# Side-chain replacements in a minibinder against a DUF2188 protein

The starting design is an 88-residue minibinder that sits against its target, a DUF2188 domain-containing protein, using a helix and a small β-sheet.

Target sequence: MPKGIVLLATPEGWRHSVLTEDGGMHCGRLTDVSVNADPAEARAAAAATVAELAHDFHETRVDVTWNPPREPGSWTAQVTVAASSPNTFP

Starting binder: SKISAREFLKRLSKLLKKSGGKFDEELVNKIIDEFPDIVSVIKENGEYYIRVRKDYKDGVINIIGKALVVKDTENGAIIKLETLFKAL

Modelled complex:
């Protein structure tokens, strides 16, 4: 179950790492995001990737909350299970 | 410009054989760097998996067989890395 994200801007593009509750990981690159993209675009793509993972692997909806930036080229987020509503499940 | 599912699996098999079946962060980095638009890598409960993107999942499943797939969803397919290492 995802609990945190690290997003890195590298010379080769955007890389994400997802920390899971069991001490595991989900790692990949954001190939749909330009190396020169606004960091907000990369953060949105990383959050979408995590939401897909949570849905596909855990059958769970999540919320992503980005922490204030601390250093250039690096962003972190917290991942929490989203509240479910019977009316919003298709 | 895209490689085929068969070429992807051939190249992935080479990486796995070079690792000698040792699944660690170095191997994870090699996989995501070589195939950034095809896969991501998951470690969960001490097990390693790949998630094959939607565009490649049907081709990969056709080659390796559905029985080896952990999850087959609209967004991709999840397969144990150990299973691929043994099958490829």
């Amino acid at each position: 179950m995802p609990k945190g994200i690290v997003l890195l801007a590298t010379p080769e593009g955007w890389r994400h790492s997802v920390l899971t509750e069991d001490g595991g990981m989900h790692c990949g690159r954001l190939t749909d995001v330009s190396v020169n993209a606004d960091p907000a675009e990369a953060r949105a793509a990383a959050a979408a990737t995590v939401a897909e993972l949570a849905h596909d692997f855990h059958e769970t909806r999540v919320d992503v909350t980005w922490n204030p930036p601390r250093e250039p080229g690096s962003w972190t987020a917290q991942v929490t299970v989203a509240a479910s509503s019977p009316n919003t499940f298709p | 410009s895209k490689i085929s599912a068969r070429e992807f699996l051939k190249r992935l098999s080479k990486l796995l054989k070079k690792s000698g079946g040792k699944f660690d962060e170095e191997l994870v980095n090699k996989i995501i760097d070589e195939f950034p638009d095809i896969v991501s890598v998951i470690k969960e409960n001490g097990e390693y998996y790949i998630r094959v993107r939607k565009d490649y999942k049907d081709g990969v499943i056709n080659i390796i067989g559905k029985a080896l797939v952990v999850k087959d969803t609209e967004n991709g397919a999840i397969i144990k890395l150990e299973t691929l290492f043994k099958a490829l």

The binder's first strand pairs with the target's backbone at Met25 and Cys27. On one side, its second helix lies against target Arg15 and Arg29. On the other, its sheet meets the target helix bearing Glu52, Asp56 and Phe57. All structures and binding outcomes here are computed, and none has been tested by experiment.

Each candidate makes one replacement in the parent sequence, meaning the best binder so far.

## The binder's helix and sheet

The first candidate, p.Pro36Thr, changes a loop proline resting on target Arg29. It is predicted to weaken binding sharply. No reliable pose emerges, perhaps because a β-branched residue suits this turn poorly.

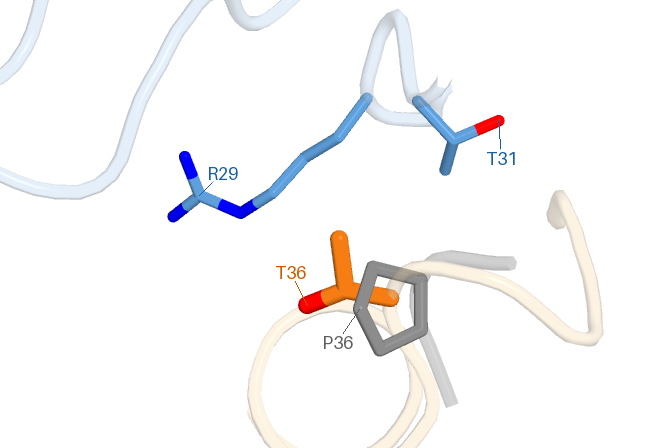
Binder p.Pro36Thr beside target Arg29 and Thr31, with the old side chain gray, the new one orange and target residues blue. Only one of the repeated predictions is pictured each time, with dashes for its possible hydrogen bonds; a bond that most other predictions lack is treated as absent in the text.

In p.Glu44Lys, the original glutamate hydrogen-bonds to the target's Met1 backbone, touches its Thr20, Phe57 and His58, and lies near its Asp22. The modelled interaction gets much stronger, and this becomes the parent sequence. Lysine lies against target Gly24 and forms a salt bridge with Asp22. Turning repulsion into attraction probably outweighs the contacts given up.

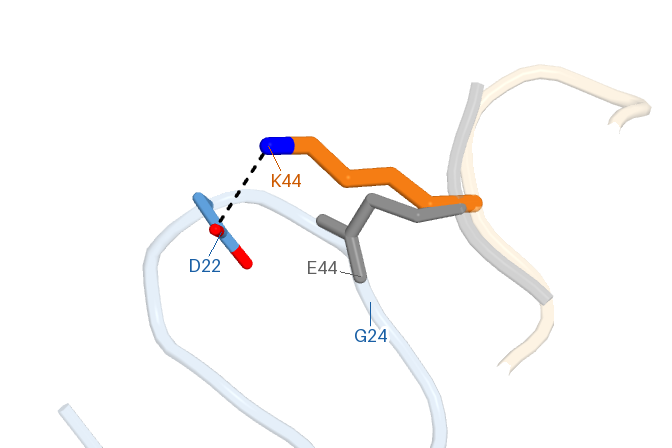
Binder p.Glu44Lys with target Asp22 and Gly24, the old binder overlaid on the new pose.

Binder Asp33 forms salt bridges with target Arg15 and Arg29, close to target Glu12. Its replacement, p.Asp33Ile, scores far below the parent sequence. The binder cannot be placed with confidence, possibly because a branched hydrophobic group fits badly among these charges.

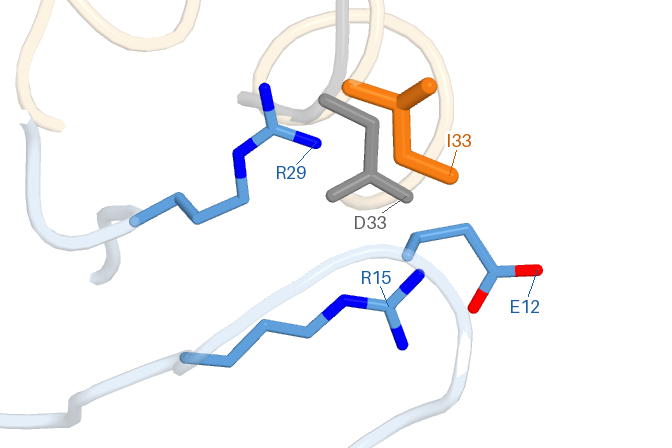
Binder p.Asp33Ile overlaid on the earlier pose, with target Glu12, Arg15 and Arg29.

Next, p.Lys71Ala shortens a third-strand lysine that leans on target Phe57. This is computed to be highly unfavorable and leaves no dependable pose. Lysine's long hydrocarbon stem may cover the aromatic ring in a way alanine cannot.

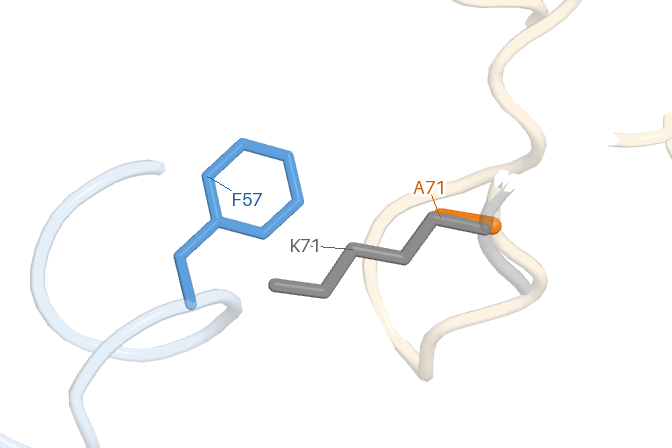
Binder p.Lys71Ala overlaid on the earlier pose, with target Phe57.

On the binder's helix, p.Ile32His replaces an isoleucine nestled against target Arg15, Cys27 and Gly28. Predicted binding diminishes greatly. With the pose uncertain, one can only infer that a flat, polar ring is a poor match for this spot.

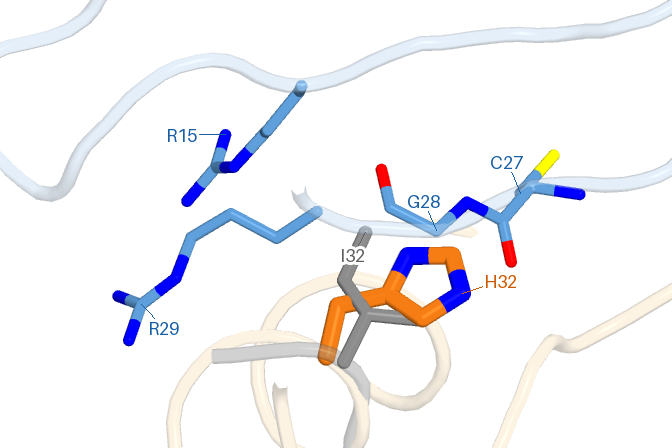
Binder p.Ile32His overlaid on the earlier pose, with target Arg15, Cys27, Gly28 and Arg29.

The candidate p.Lys44Ser exchanges the lysine that pairs with target Asp22 and touches Gly24. It scores below the parent sequence, so lysine stays. Serine still hydrogen-bonds to Asp22, but the three residues seen here suggest that a positive charge serves better than a neutral or negative group.

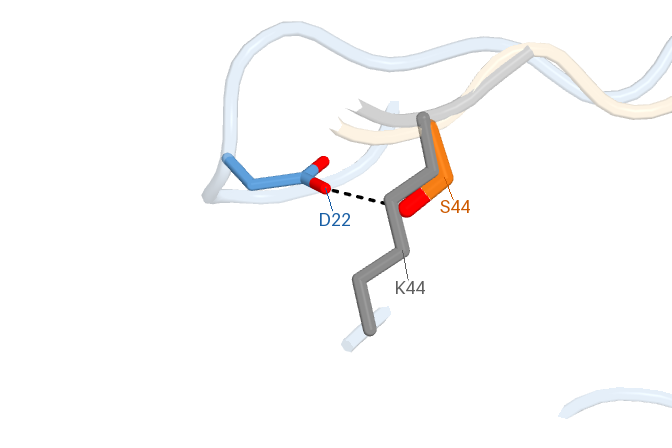
Binder p.Lys44Ser with target Asp22, the old binder overlaid on the new pose.

## Around target Arg29

With p.Pro36Gly, the proline resting on target Arg29 gives way to the smallest residue. The replacement is predicted to boost binding and joins Lys44 in the parent sequence. Glycine only grazes target Arg29 and Thr31, but binder Ile32 now touches Arg29 and makes a backbone hydrogen bond to it. Glycine may let the end of the helix settle in a way that neither proline nor threonine allows.

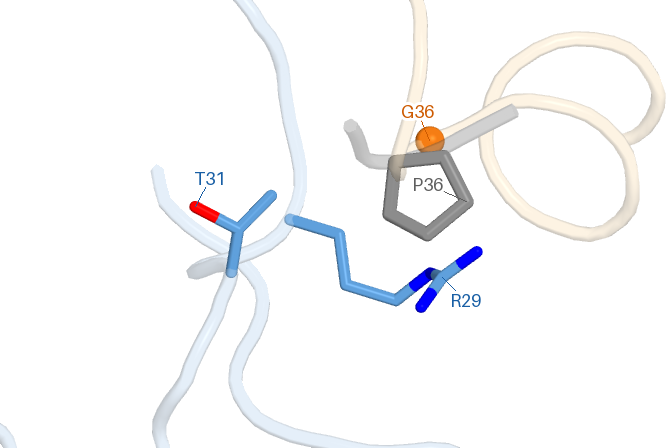
Binder p.Pro36Gly near target Arg29 and Thr31.

Binder Ile32, now against target Arg15, Cys27, Gly28 and Arg29, is shortened by one carbon in p.Ile32Val. The modelled interaction gets weaker. Valine keeps the backbone hydrogen bond but no longer packs against Arg29, which suggests that isoleucine's extra reach matters.

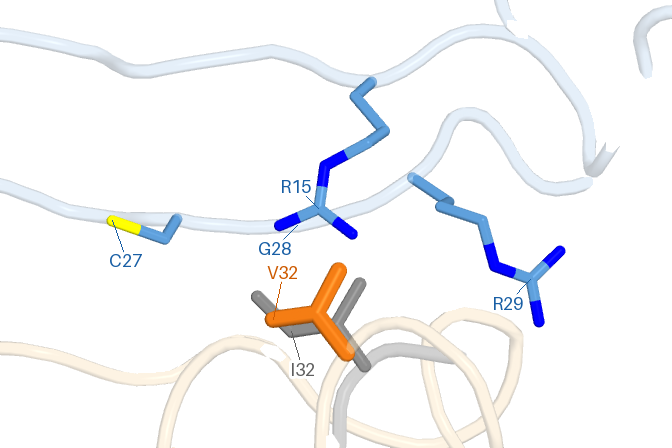
Binder p.Ile32Val among target Arg15, Cys27, Gly28 and Arg29.

## The two flanks of the interface

In the binder's third strand, p.Thr73Asn replaces a threonine that hydrogen-bonds to target Asp56 and lies against both Asp56 and Phe57. This is predicted to diminish binding severely. Asparagine retains the hydrogen bond without the packing, and binder Arg51 also draws away from target Leu53 and Phe57. Threonine's methyl group probably supports a snug fit that new contacts elsewhere cannot make up for.

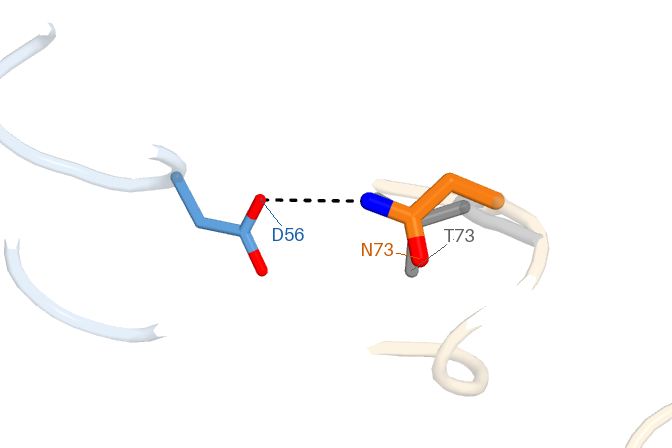
Binder p.Thr73Asn with target Asp56, the old binder overlaid on the new pose.

On the opposite flank, p.Glu34Asp shortens a helix glutamate that just brushes target Arg29. The candidate scores about level with the parent sequence and is not carried forward. Aspartate makes no lasting target contact, consistent with a peripheral position.

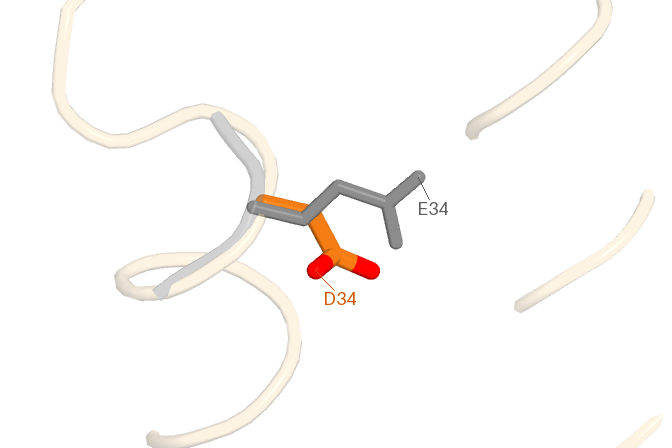
Binder p.Glu34Asp, with no target residue near enough to draw.

## The paired strands

Binder Ser40 has only glancing contact with target Cys27 and Gly28, and p.Ser40Leu enlarges it. The result is computed to be very unfavorable, with no trustworthy pose. Leucine may be too bulky for the space where the strands meet.

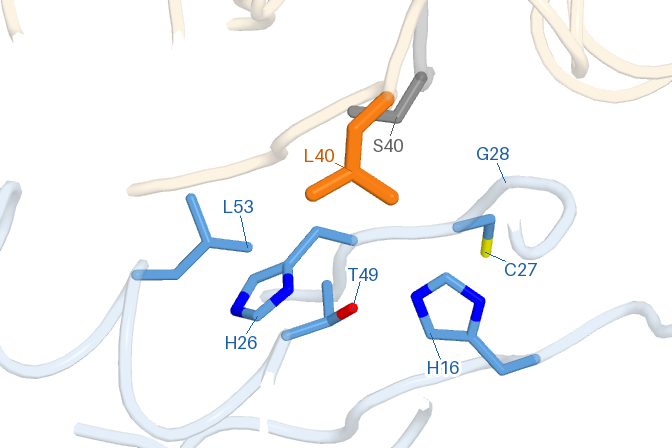
Binder p.Ser40Leu with target His16, His26, Cys27, Gly28, Thr49 and Leu53.

One residue along, p.Val41Ser alters a valine whose backbone hydrogen-bonds to that of target Cys27. The modelled interaction becomes far weaker, and the binder's placement is uncertain. Serine has the same backbone groups, but valine favors strand geometry more and probably holds those groups ready for pairing.

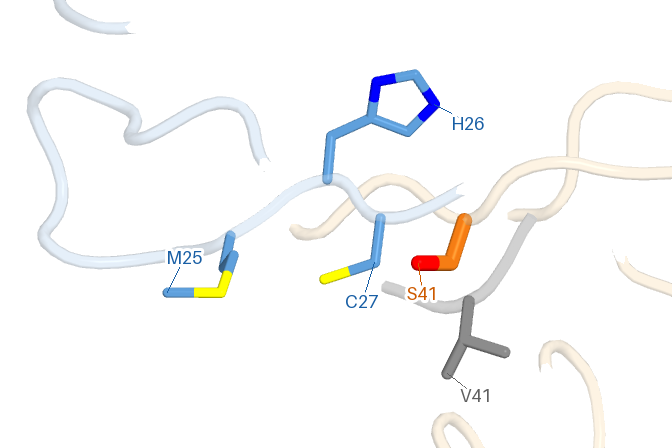
Binder p.Val41Ser opposite target Met25, His26 and Cys27.

## The helix face at target Arg15

The replacement p.Ile32Glu puts an acid where isoleucine touches target Arg15, Cys27, Gly28 and Arg29. It is predicted to weaken binding greatly, and no convincing complex forms. Despite the nearby arginines, this site appears to need nonpolar packing, and partly burying a charge is costly.

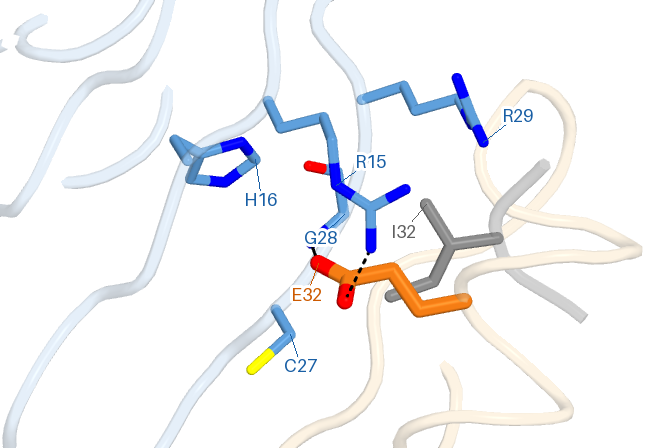
Binder p.Ile32Glu with target Arg15, His16, Cys27, Gly28 and Arg29.

In the current parent sequence, Asp33 has a salt bridge to target Arg15 and a backbone hydrogen bond to target Arg29. Removing its side chain with p.Asp33Gly leaves predicted binding about the same, and aspartate is kept. Glycine scarcely reaches Arg29, so the salt bridge seems dispensable. The earlier isoleucine result therefore more likely reflects an ill-fitting side chain than a missing charge, although the parent sequence differed.

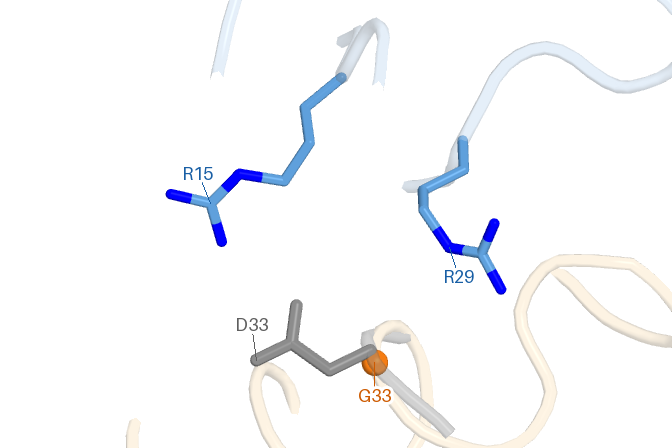
Binder p.Asp33Gly near target Arg15 and Arg29.

With p.Ile32Met, an unbranched hydrophobic residue replaces the isoleucine lying on target Cys27, Gly28 and the two arginines. This candidate scores far below the parent sequence and has no reliable pose. Hydrophobicity alone seems insufficient, and isoleucine's compact shape probably matters too.

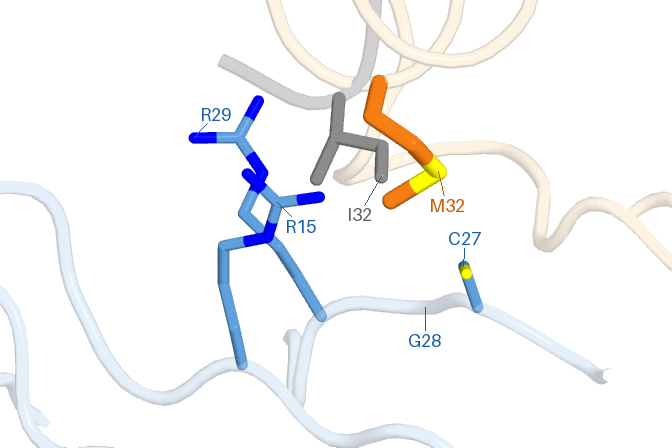
Binder p.Ile32Met among target Arg15, Cys27, Gly28 and Arg29.

The candidate p.Asp33Glu lengthens the acid that pairs with target Arg15. It is computed to be roughly neutral, so the parent sequence stands. Glutamate loses the salt bridge and sits near the like-charged target Glu12, again suggesting that this ion pair contributes little.

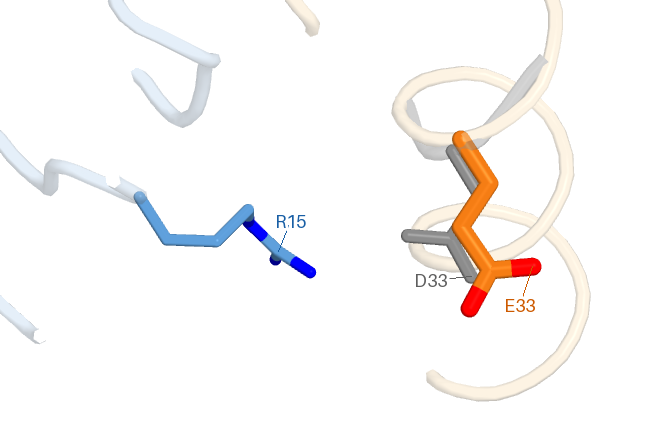
Binder p.Asp33Glu beside target Arg15.

## The sheet over target Phe57

In the binder's fourth strand, p.Ile78Val trims an isoleucine that touches target Phe57. The replacement is predicted to strengthen binding and is carried forward. Valine still meets the ring, while binder Thr73 loses its contact with it. The contacts do not explain the gain.

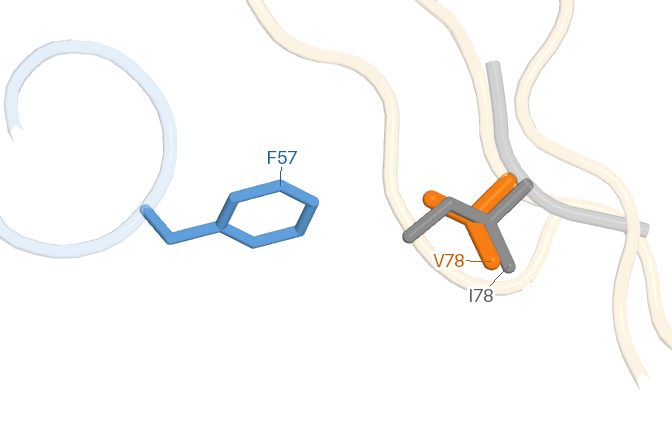
Binder p.Ile78Val against target Phe57.

## What the target wants from a binder

The best design overall combines p.Pro36Gly, p.Glu44Lys and p.Ile78Val. It scores far above the starting design, and its interface is predicted with confidence.

Final binder: SKISAREFLKRLSKLLKKSGGKFDEELVNKIIDEFGDIVSVIKKNGEYYIRVRKDYKDGVINIIGKALVVKDTENGAVIKLETLFKAL

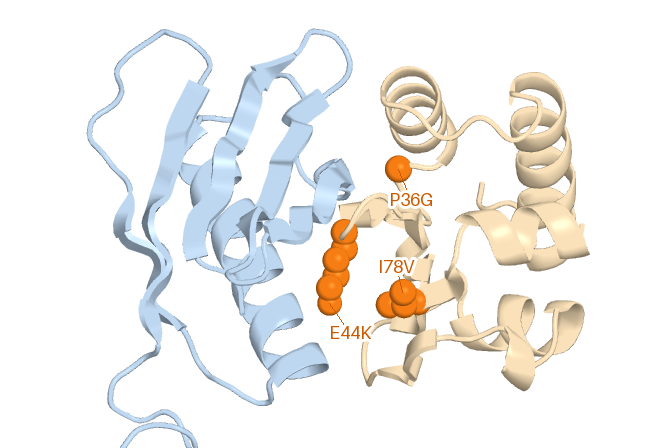
The whole final complex, with the target pale blue, the binder pale orange and side chains that differ from the start as orange spheres.

The predictions favor a binder strand paired through Val41 and Lys43 with target Cys27 and Met25. That strand does best with a small residue at position 40, a strand-forming one at 41 and a positive charge at 44, facing target Asp22.

On the binder's helix, they favor isoleucine at 32 over every alternative tried, with glycine at 36 in the following loop. Position 33 tolerates glycine or either acid, and 34 accepts either acid.

Against target Asp56 and Phe57, they favor the binder's long Lys71, a threonine at 73 that both hydrogen-bonds and packs, and the compact Val78. Binder Arg51 and Asn75 also engage target Glu52 and Asp56, though no candidate tests them.

The modelled results argue against an acid at binder position 44, bulk at 40, serine at 41, threonine at 36, isoleucine at 33, alanine at 71 and asparagine at 73.